The target is a DUF6303 family protein from an unclassified Streptomyces, possibly a single domain of it, with the sequence MFRAQMTNSGDSWCLYVVLLGVEHWPQRVWPSGHGVPTLVERAQALADMGYEIAPAEWWSWGEYGTDPVDPAGHAALYASVQVIRVSLVASR

The starting design is an 84-residue minibinder with the sequence RRERLRRIARRVDRRVREVSDDRVAELFFSVRRNRVYAIIEMPDGNLKILALRLPDRDVSDEEVDRMVDEILRGRRLYYYVAAR

Predicted structure:
């Protein structure tokens, strides 16, 4: 199984699949000012990358600080979910 | 402090239901940052983030309601509301 993460970088949401040891991870970036990607939008982006949410898994939200000097300052939110690679053998 | 944040989070949930057709899809808080977060689902399925930055004191239900109303009126995806 793999981990997909969705973060807000700058003012844009980005969803990517973590591939350790790979330089360029598959990702989807929504336009600046776009709202939190909906569950349908996230599922479609994962499918476009060749993944789907793993059975019995769900999105989990967390936060982390973005200002090392002021831990009580701004916080970035992220969502995370386990995904599986979609088999393409039937695609032919 | 945890108990105070839990009480405020429940008030946020109630206020969102009272003043909108939205629902709180996920509710969590940070003791370290003294904040309450809500992921809010609108009727069309779109999601937005409500984040309450709380002062270093107790806040009344009326204060919480005012903070929630201001955030919902703003329609921003994610933002901090400064404490008074």
């Amino acid at each position: 199984m793999f981990r997909a993460q969705m973060t807000n970088s700058g003012d844009s949401w980005c969803l990517y699949v973590v591939l350790l040891g790979v330089e360029h991870w598959p990702q989807r970036v929504w336009p600046s000012g776009h709202g939190v990607p909906t569950l349908v939008e996230r599922a479609q982006a994962l499918a476009d990358m060749g993944y789907e949410i793993a059975p019995a898994e769900w999105w989990s939200w967390g936060e982390y600080g973005t200002d090392p000097v002021d831990p009580a300052g701004h916080a970035a939110l992220y969502a995370s979910v386990q995904v599986i690679r979609v088999s393409l053998v039937a695609s032919r | 402090r945890r108990e105070r944040l839990r009480r405020i989070a429940r008030r946020v949930d109630r206020r969102v239901r009272e003043v909108s057709d939205d629902r709180v899809a996920e509710l969590f808080f940070s003791v370290r940052r003294n904040r309450v977060y809500a992921i809010i689902e609108m009727p069309d399925g779109n999601l937005k983030i409500l984040a309450l930055r709380l002062p270093d004191r107790d806040v009344s239900d009326e204060e919480v309601d005012r903070m929630v109303d201001e955030i919902l009126r703003g329609r921003r995806l994610y933002y901090y509301v400064a404490a008074r």

The site on the target includes a loop running from His34 to Thr38, followed by the helical residues Leu39 and Arg42. Its strands contribute Trp61, Glu63, Tyr64, Gly65 and Ala75 to Leu77, and further loop residues include Asn8 to Gly10, Trp13, Trp59 and Asp70 to His74. All structures and effects reported here come from computational prediction, not from measurement. Each trial mutates the parent sequence, meaning the best design up to that point. The starting design cannot be placed on the target with confidence, so its residues have no defined contacts.

Trial 1 introduces Y37F, removing the hydroxyl from a tyrosine in the binder's second strand. Predicted affinity is essentially unchanged, and the parent sequence is retained. The placement of the binder remains uncertain, so the result says little about what the hydroxyl might do at an interface.

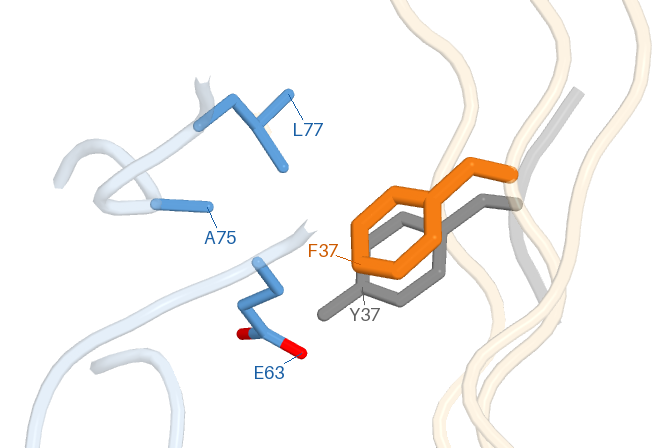
Y37F near target Glu63, Ala75 and Leu77, with the old side chain in gray, the new one in orange and target residues in blue. These views use one predicted model apiece and draw its polar contacts as dashes; the text counts only contacts that most of the models share.

Trial 2 applies Y37N+G45W, shortening the same tyrosine to an amide and placing a bulky ring in the third strand. The modelled interaction stays about as strong, and neither mutation is kept. Asn37 forms a hydrogen bond with the target's Glu63, while Trp45 only grazes its Thr38. These contacts are chemically reasonable but bring no net gain.

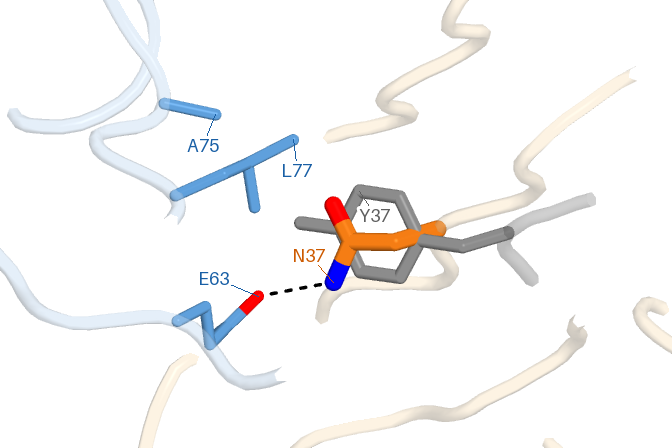
Y37N with target Glu63, Ala75 and Leu77.

In trial 3, K48I+Y80N removes a positive charge from the third strand and an aromatic ring from the binder's C-terminal tail. The pair is expected neither to help nor to hurt and is set aside. There is still no reliable binding geometry from which to read contacts.

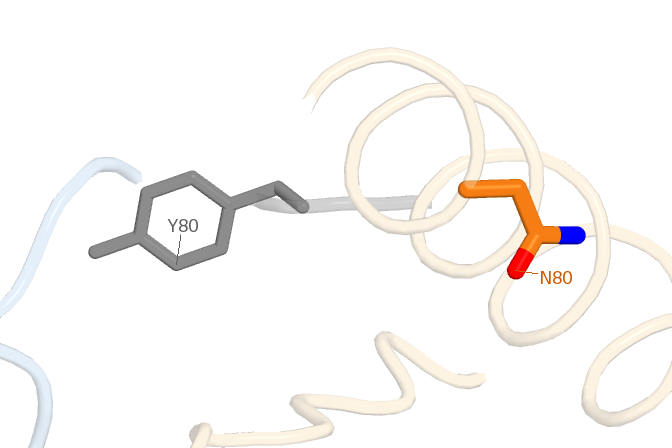
Y80N, with the old binder overlaid on the new pose and no target residue near enough to draw.

Trial 4 tests I39V, which trims one carbon from a hydrophobic side chain in the second strand. Predicted binding holds roughly level, so Ile39 stays. The valine rests against the target's Trp61, a suitable partner for a nonpolar group, without any apparent advantage.

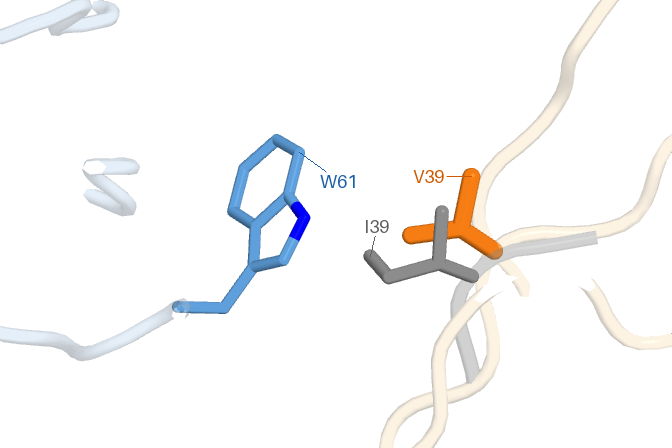
I39V beside target Trp61.

Trial 5 makes the single mutation K48L, exchanging the third-strand lysine for a branched hydrophobe. It has little effect on predicted affinity and is not adopted. Leu48 finds no consistent partner on the target, which may explain the indifference.

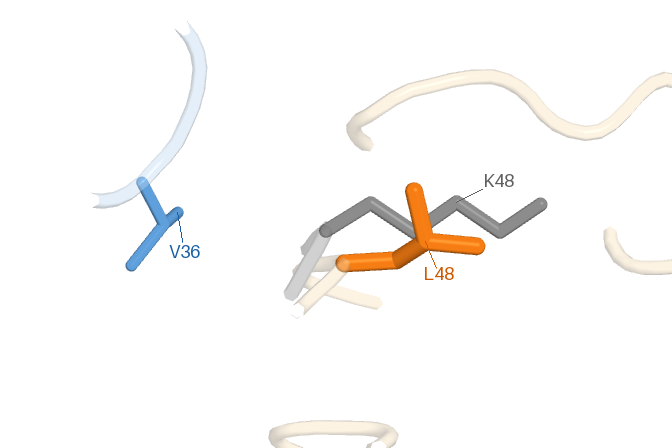
K48L with target Val36.

Trial 6 combines Y37E+L47V, putting an acid in the second strand and a smaller hydrophobe in the third. The combination is predicted to weaken binding and is discarded. The binder still lacks a dependable pose, so no contact explains the loss, and it cannot be assigned to either mutation.

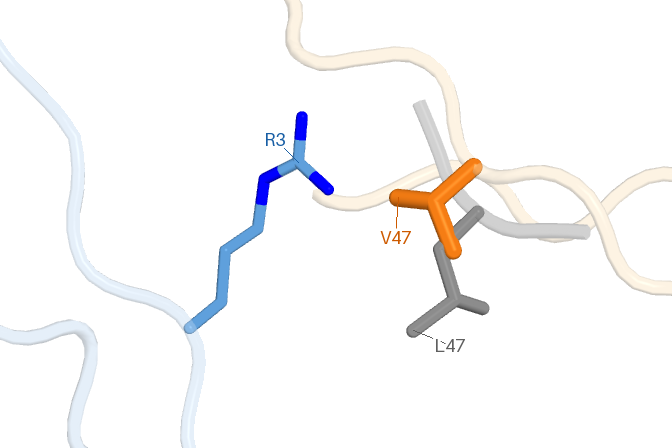
L47V near target Arg3, with the old binder overlaid on the new pose.

In trial 7, R35N+I39Y alters the second strand by removing a charge and replacing an aliphatic side chain with a larger aromatic one. Predicted affinity decreases, and the starting design remains the parent sequence. Here too the geometry is too uncertain to supply a reason.

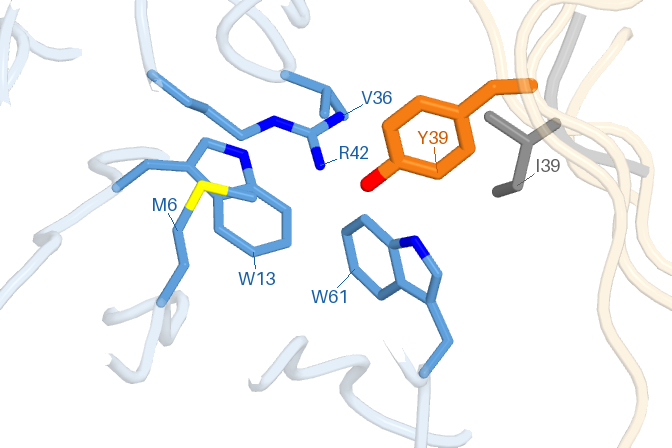
I39Y among target Met6, Trp13, Val36, Arg42 and Trp61.

Trial 8 introduces L47Q+A82V, making a third-strand residue polar and enlarging a residue in the tail. The modelled interaction gets stronger, and this variant becomes the parent sequence. The main chain of Gln47 pairs with that of the target's Val36. The glutamine also hydrogen bonds to the backbone of Val36 and Pro37 and lies against Val36 and Thr38. Val82 has no persistent contact. An amide can satisfy exposed backbone groups in a way that a leucine side chain cannot, which makes Gln47 the likelier contributor, although the mutations are not separated here.

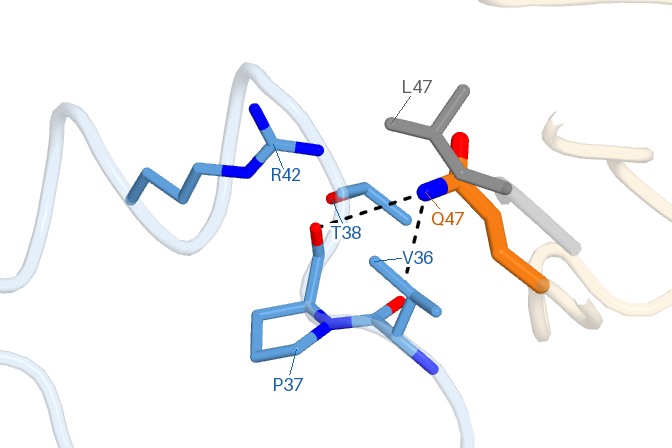
L47Q with target Val36, Pro37, Thr38 and Arg42.

Trial 9 applies D22A+Q47L. The binder's Asp22 lies in a loop with no lasting target contact, whereas Gln47 makes the bonds to Val36 and Pro37 just described. These mutations are expected to hurt, and both are rejected. Leu47 still sits against Val36 and Thr38, but the hydrogen bonds disappear and the binder's Ile39 loses touch with Val36. Since Ala22 is no more engaged than the aspartate was, the loss probably reflects the missing glutamine.

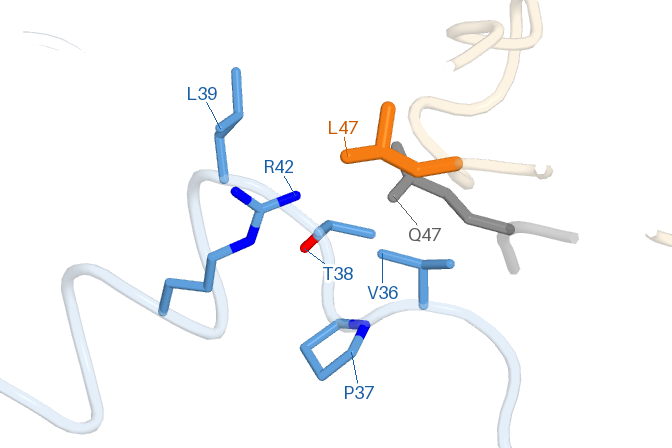
Q47L with target Val36, Pro37, Thr38, Leu39 and Arg42.

Trial 10 tests V81A, shrinking a tail residue that has no regular contact with the target. Predicted affinity increases greatly, and Ala81 joins the parent sequence. The alanine merely brushes the target's Ala75, far too little to account for the effect. Removing a beta-branched side chain may let the tail settle more easily along the target's strand, but this is an inference.

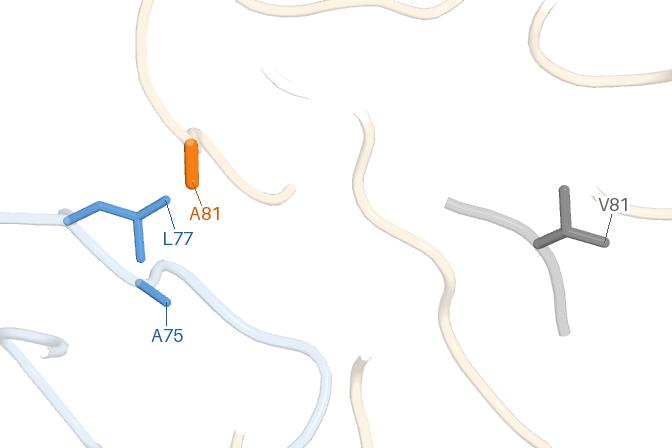
V81A near target Ala75 and Leu77, with the old binder overlaid on the new pose.

Trial 11 combines R33K+Y37L. In the parent sequence, the loop residue Arg33 forms a salt bridge with the target's Glu63 and lies against Glu63 and Ala75. Tyr37 hydrogen bonds to the same glutamate and contacts both it and Leu77. The modelled interaction gets much weaker, so the pair is dropped. Lys33 keeps the salt bridge but not the packing, and Leu37 keeps only the contact with Leu77. The binder shifts, and although its Arg35 now pairs with Glu63, its Glu26 loses bonds to the target's Arg42 and Trp61. Preserving charge at one position and hydrophobicity at the other thus seems insufficient to hold the pose.

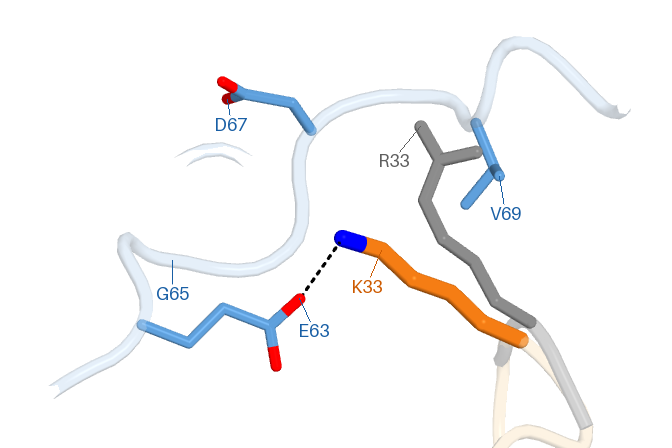
R33K with target Glu63, Gly65, Asp67 and Val69, with the old binder overlaid on the new pose.

In trial 12 the mutations are E26N+I49L. Glu26, in the binder's first strand, forms a salt bridge with Arg42 and both hydrogen bonds to and rests on Trp61. Ile49, in the third strand, contacts the target's Val36 and Leu77. The pair is predicted to weaken binding sharply and is not retained. The binder can no longer be positioned reliably. Asparagine lacks the charge and reach of glutamate, and leucine branches differently from isoleucine, so either could be responsible.

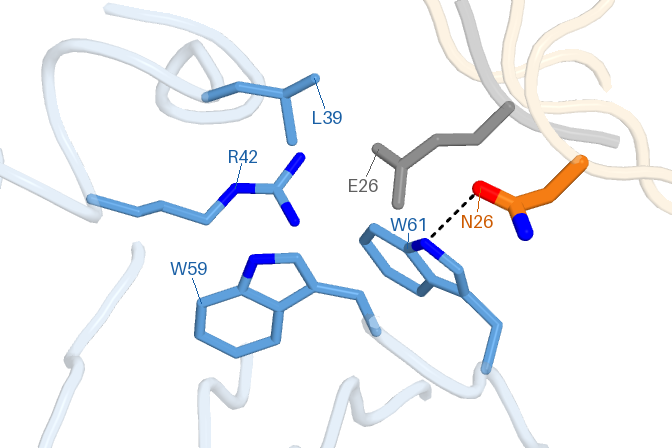
E26N with target Leu39, Arg42, Trp59 and Trp61.

Trial 13 introduces R35M+Q47F. The binder's Arg35 hydrogen bonds to the backbone of the target's Gly73, while Gln47 bonds to the backbone of Val36 and lies against Val36 and Thr38. Predicted affinity decreases steeply, leaving the parent sequence in place. Met35 makes only glancing contact with the target's Val69, and Phe47 sits on Val36 and Leu39 without hydrogen bonds. The pose moves, and Glu26 again loses its bonds to Arg42 and Trp61. New packing elsewhere apparently fails to make up for the lost polar contacts.

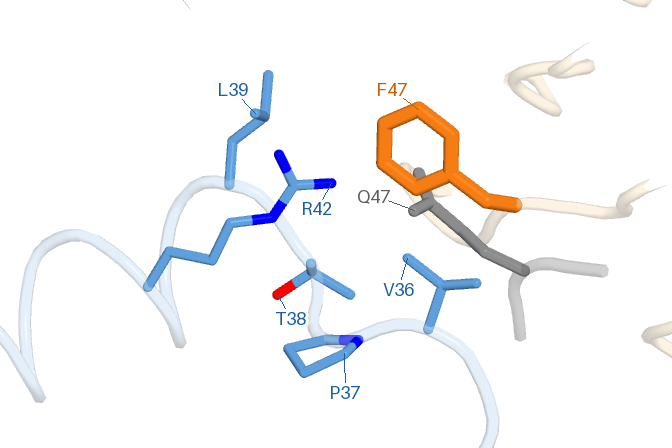
Q47F, made together with R35M, beside target Val36, Pro37, Thr38, Leu39 and Arg42.

Trial 14 tests Q47F alone, replacing the glutamine bonded to Val36 while leaving Arg35 intact. This mutation is expected to hurt considerably and is rejected. The ring again contacts Val36 and Leu39, the main-chain pairing is lost, and the binder moves so that Ile39 leaves Val36. Q47F is therefore sufficient for a large loss, and the cost of R35M remains unknown. Together with the leucine variant, this suggests that the target's loop favors a hydrogen-bonding partner over a purely hydrophobic one.

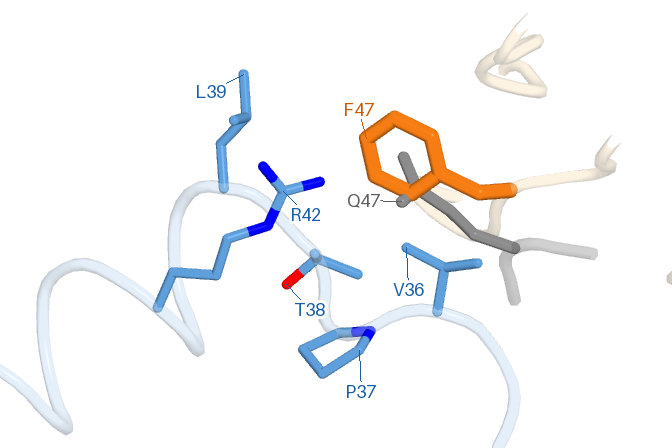
Q47F as a single mutation, beside target Val36, Pro37, Thr38, Leu39 and Arg42.

Trial 15 applies E26A+I49M, truncating the glutamate that engages Arg42 and Trp61 and replacing the isoleucine that touches Val36 and Leu77 with a flexible chain. The modelled interaction becomes far weaker, and neither mutation is carried forward. No trustworthy pose remains. Alanine cannot form the salt bridge, and methionine may fit the hydrophobic surface less well, but their effects cannot be told apart.

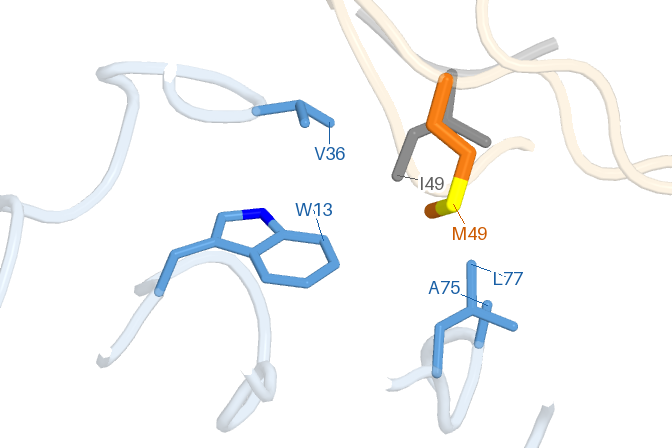
I49M among target Trp13, Val36, Ala75 and Leu77.

In trial 16, E26Q+R53S neutralizes the partner of Arg42 while preserving its length, and shortens a third-strand arginine that only skims the target's Ala72. Predicted affinity decreases markedly, so the parent sequence stands. Gln26 rests on Trp61 and hydrogen bonds to its backbone, but there is no salt bridge, and Ser53 has no stable contact. In the displaced pose, Gln47 loses its main-chain pairing with Val36. The missing negative charge is the more plausible cause, given how little Arg53 touched.

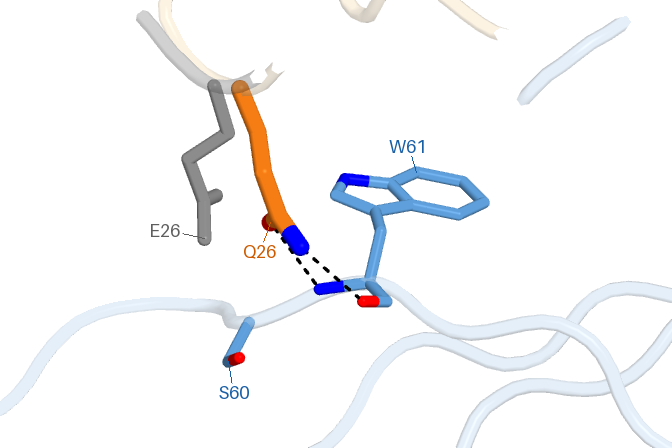
E26Q with target Ser60 and Trp61, with the old binder overlaid on the new pose.

Trial 17 makes the single mutation E26D, keeping the charge of the residue bonded to Arg42 and Trp61 but shortening it by one methylene. It is predicted to weaken binding greatly and is discarded. Asp26 still touches Trp61 but forms neither the salt bridge nor the hydrogen bond. The binder shifts, and Gln47 gives up its bonds to Val36 while gaining one to Arg42. Charge alone is thus inadequate, probably because the carboxylate needs the full length of glutamate to reach its partners.

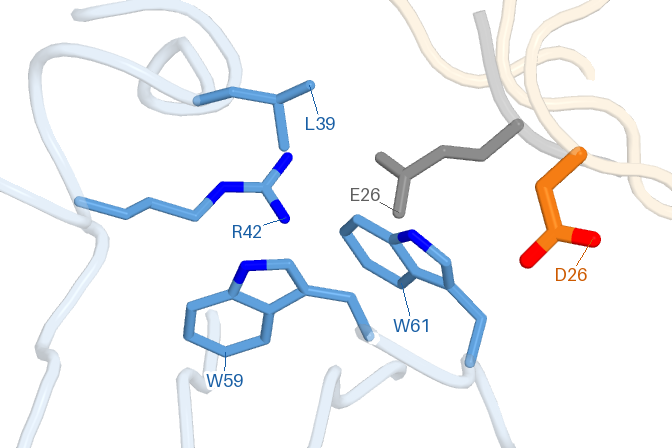
E26D with target Leu39, Arg42, Trp59 and Trp61.

Trial 18 combines R1S+R84Q, replacing the arginines at both ends of the binder, neither of which holds a contact with the target. The pair is expected to help and enters the parent sequence. Ser1 remains unengaged, whereas Gln84 lies against the target's Gly73, and the binder's Tyr80 gains a main-chain hydrogen bond with Leu77. A better-seated tail is a plausible explanation, though a contribution from R1S or from the reduced positive charge cannot be excluded.

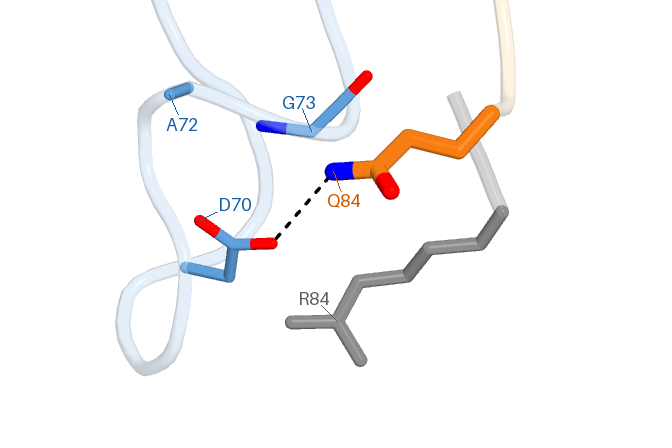
R84Q near target Asp70, Ala72 and Gly73, with the old binder overlaid on the new pose.

Trial 19 introduces E26I+A81F. Glu26 now contacts the target's Leu39 in addition to Arg42 and Trp61, and Ala81 lightly touches Ala75 and Ala76. The modelled interaction gets much weaker, and both mutations are rejected. Ile26 retains only packing against Trp61, and Phe81 finds no settled partner. As the pose changes, Phe28 leaves Leu77 and Gln47 loses its main-chain bond to Val36. The result fits both the apparent need for glutamate at position 26 and the earlier preference for a small residue at 81, without distinguishing them.

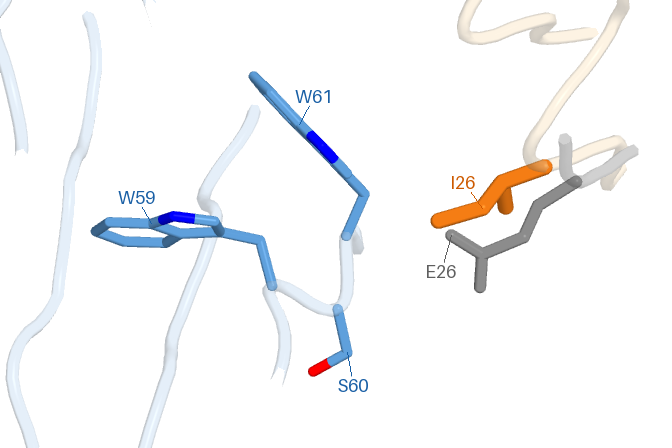
E26I with target Trp59, Ser60 and Trp61, with the old binder overlaid on the new pose.

The best design overall is that of trial 18, carrying R1S+L47Q+V81A+A82V+R84Q. It has a confidently modelled interface and far higher predicted affinity than the starting design. Its sequence is SRERLRRIARRVDRRVREVSDDRVAELFFSVRRNRVYAIIEMPDGNQKILALRLPDRDVSDEEVDRMVDEILRGRRLYYYAVAQ

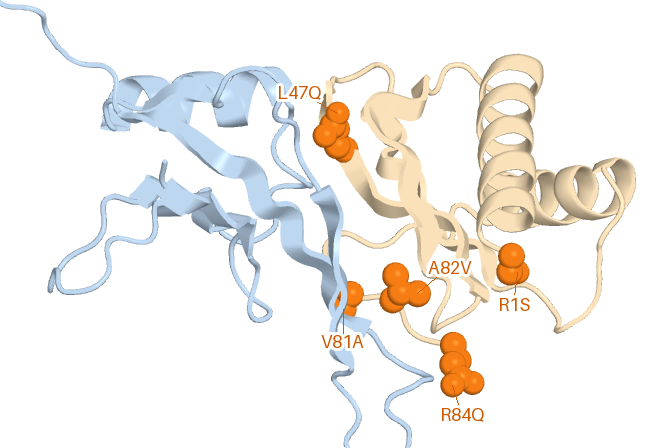
The final complex, with the target in pale blue, the binder in pale orange and the side chains that differ from the start as orange spheres.

The predictions favor a binder that surrounds a hydrophobic patch with precisely placed polar contacts. Position 26 calls for glutamate, with both the charge and the length to engage the target's Arg42 and Trp61. Position 47 favors glutamine, which bonds to the backbone of Val36 and Pro37. The target's Glu63 is met by the binder's Ser30, Arg33 and Tyr37, while Arg35 bonds to the backbone of Gly73. The nonpolar side chains of the binder's Phe28, Ile39 and Ile49 together cover the target's Val36, Trp61 and Leu77, although their individual importance in this pose is not established.

In the tail, the predictions favor a small alanine at position 81. Its neighbors Tyr80 and Val82 pair through their main chains with the target's Leu77 and Ala75, the ring of Tyr80 lies against Asn8, Gly10 and Trp13, and Ala83 and Gln84 rest on His74 and Gly73. The changes to avoid are a shorter or neutral residue at 26, a hydrophobic residue at 47, added bulk at 81, and the joint replacement of Arg33 and Tyr37 by lysine and leucine. Even a chemically conservative mutation can displace the modelled binder when it breaks one of these polar anchors.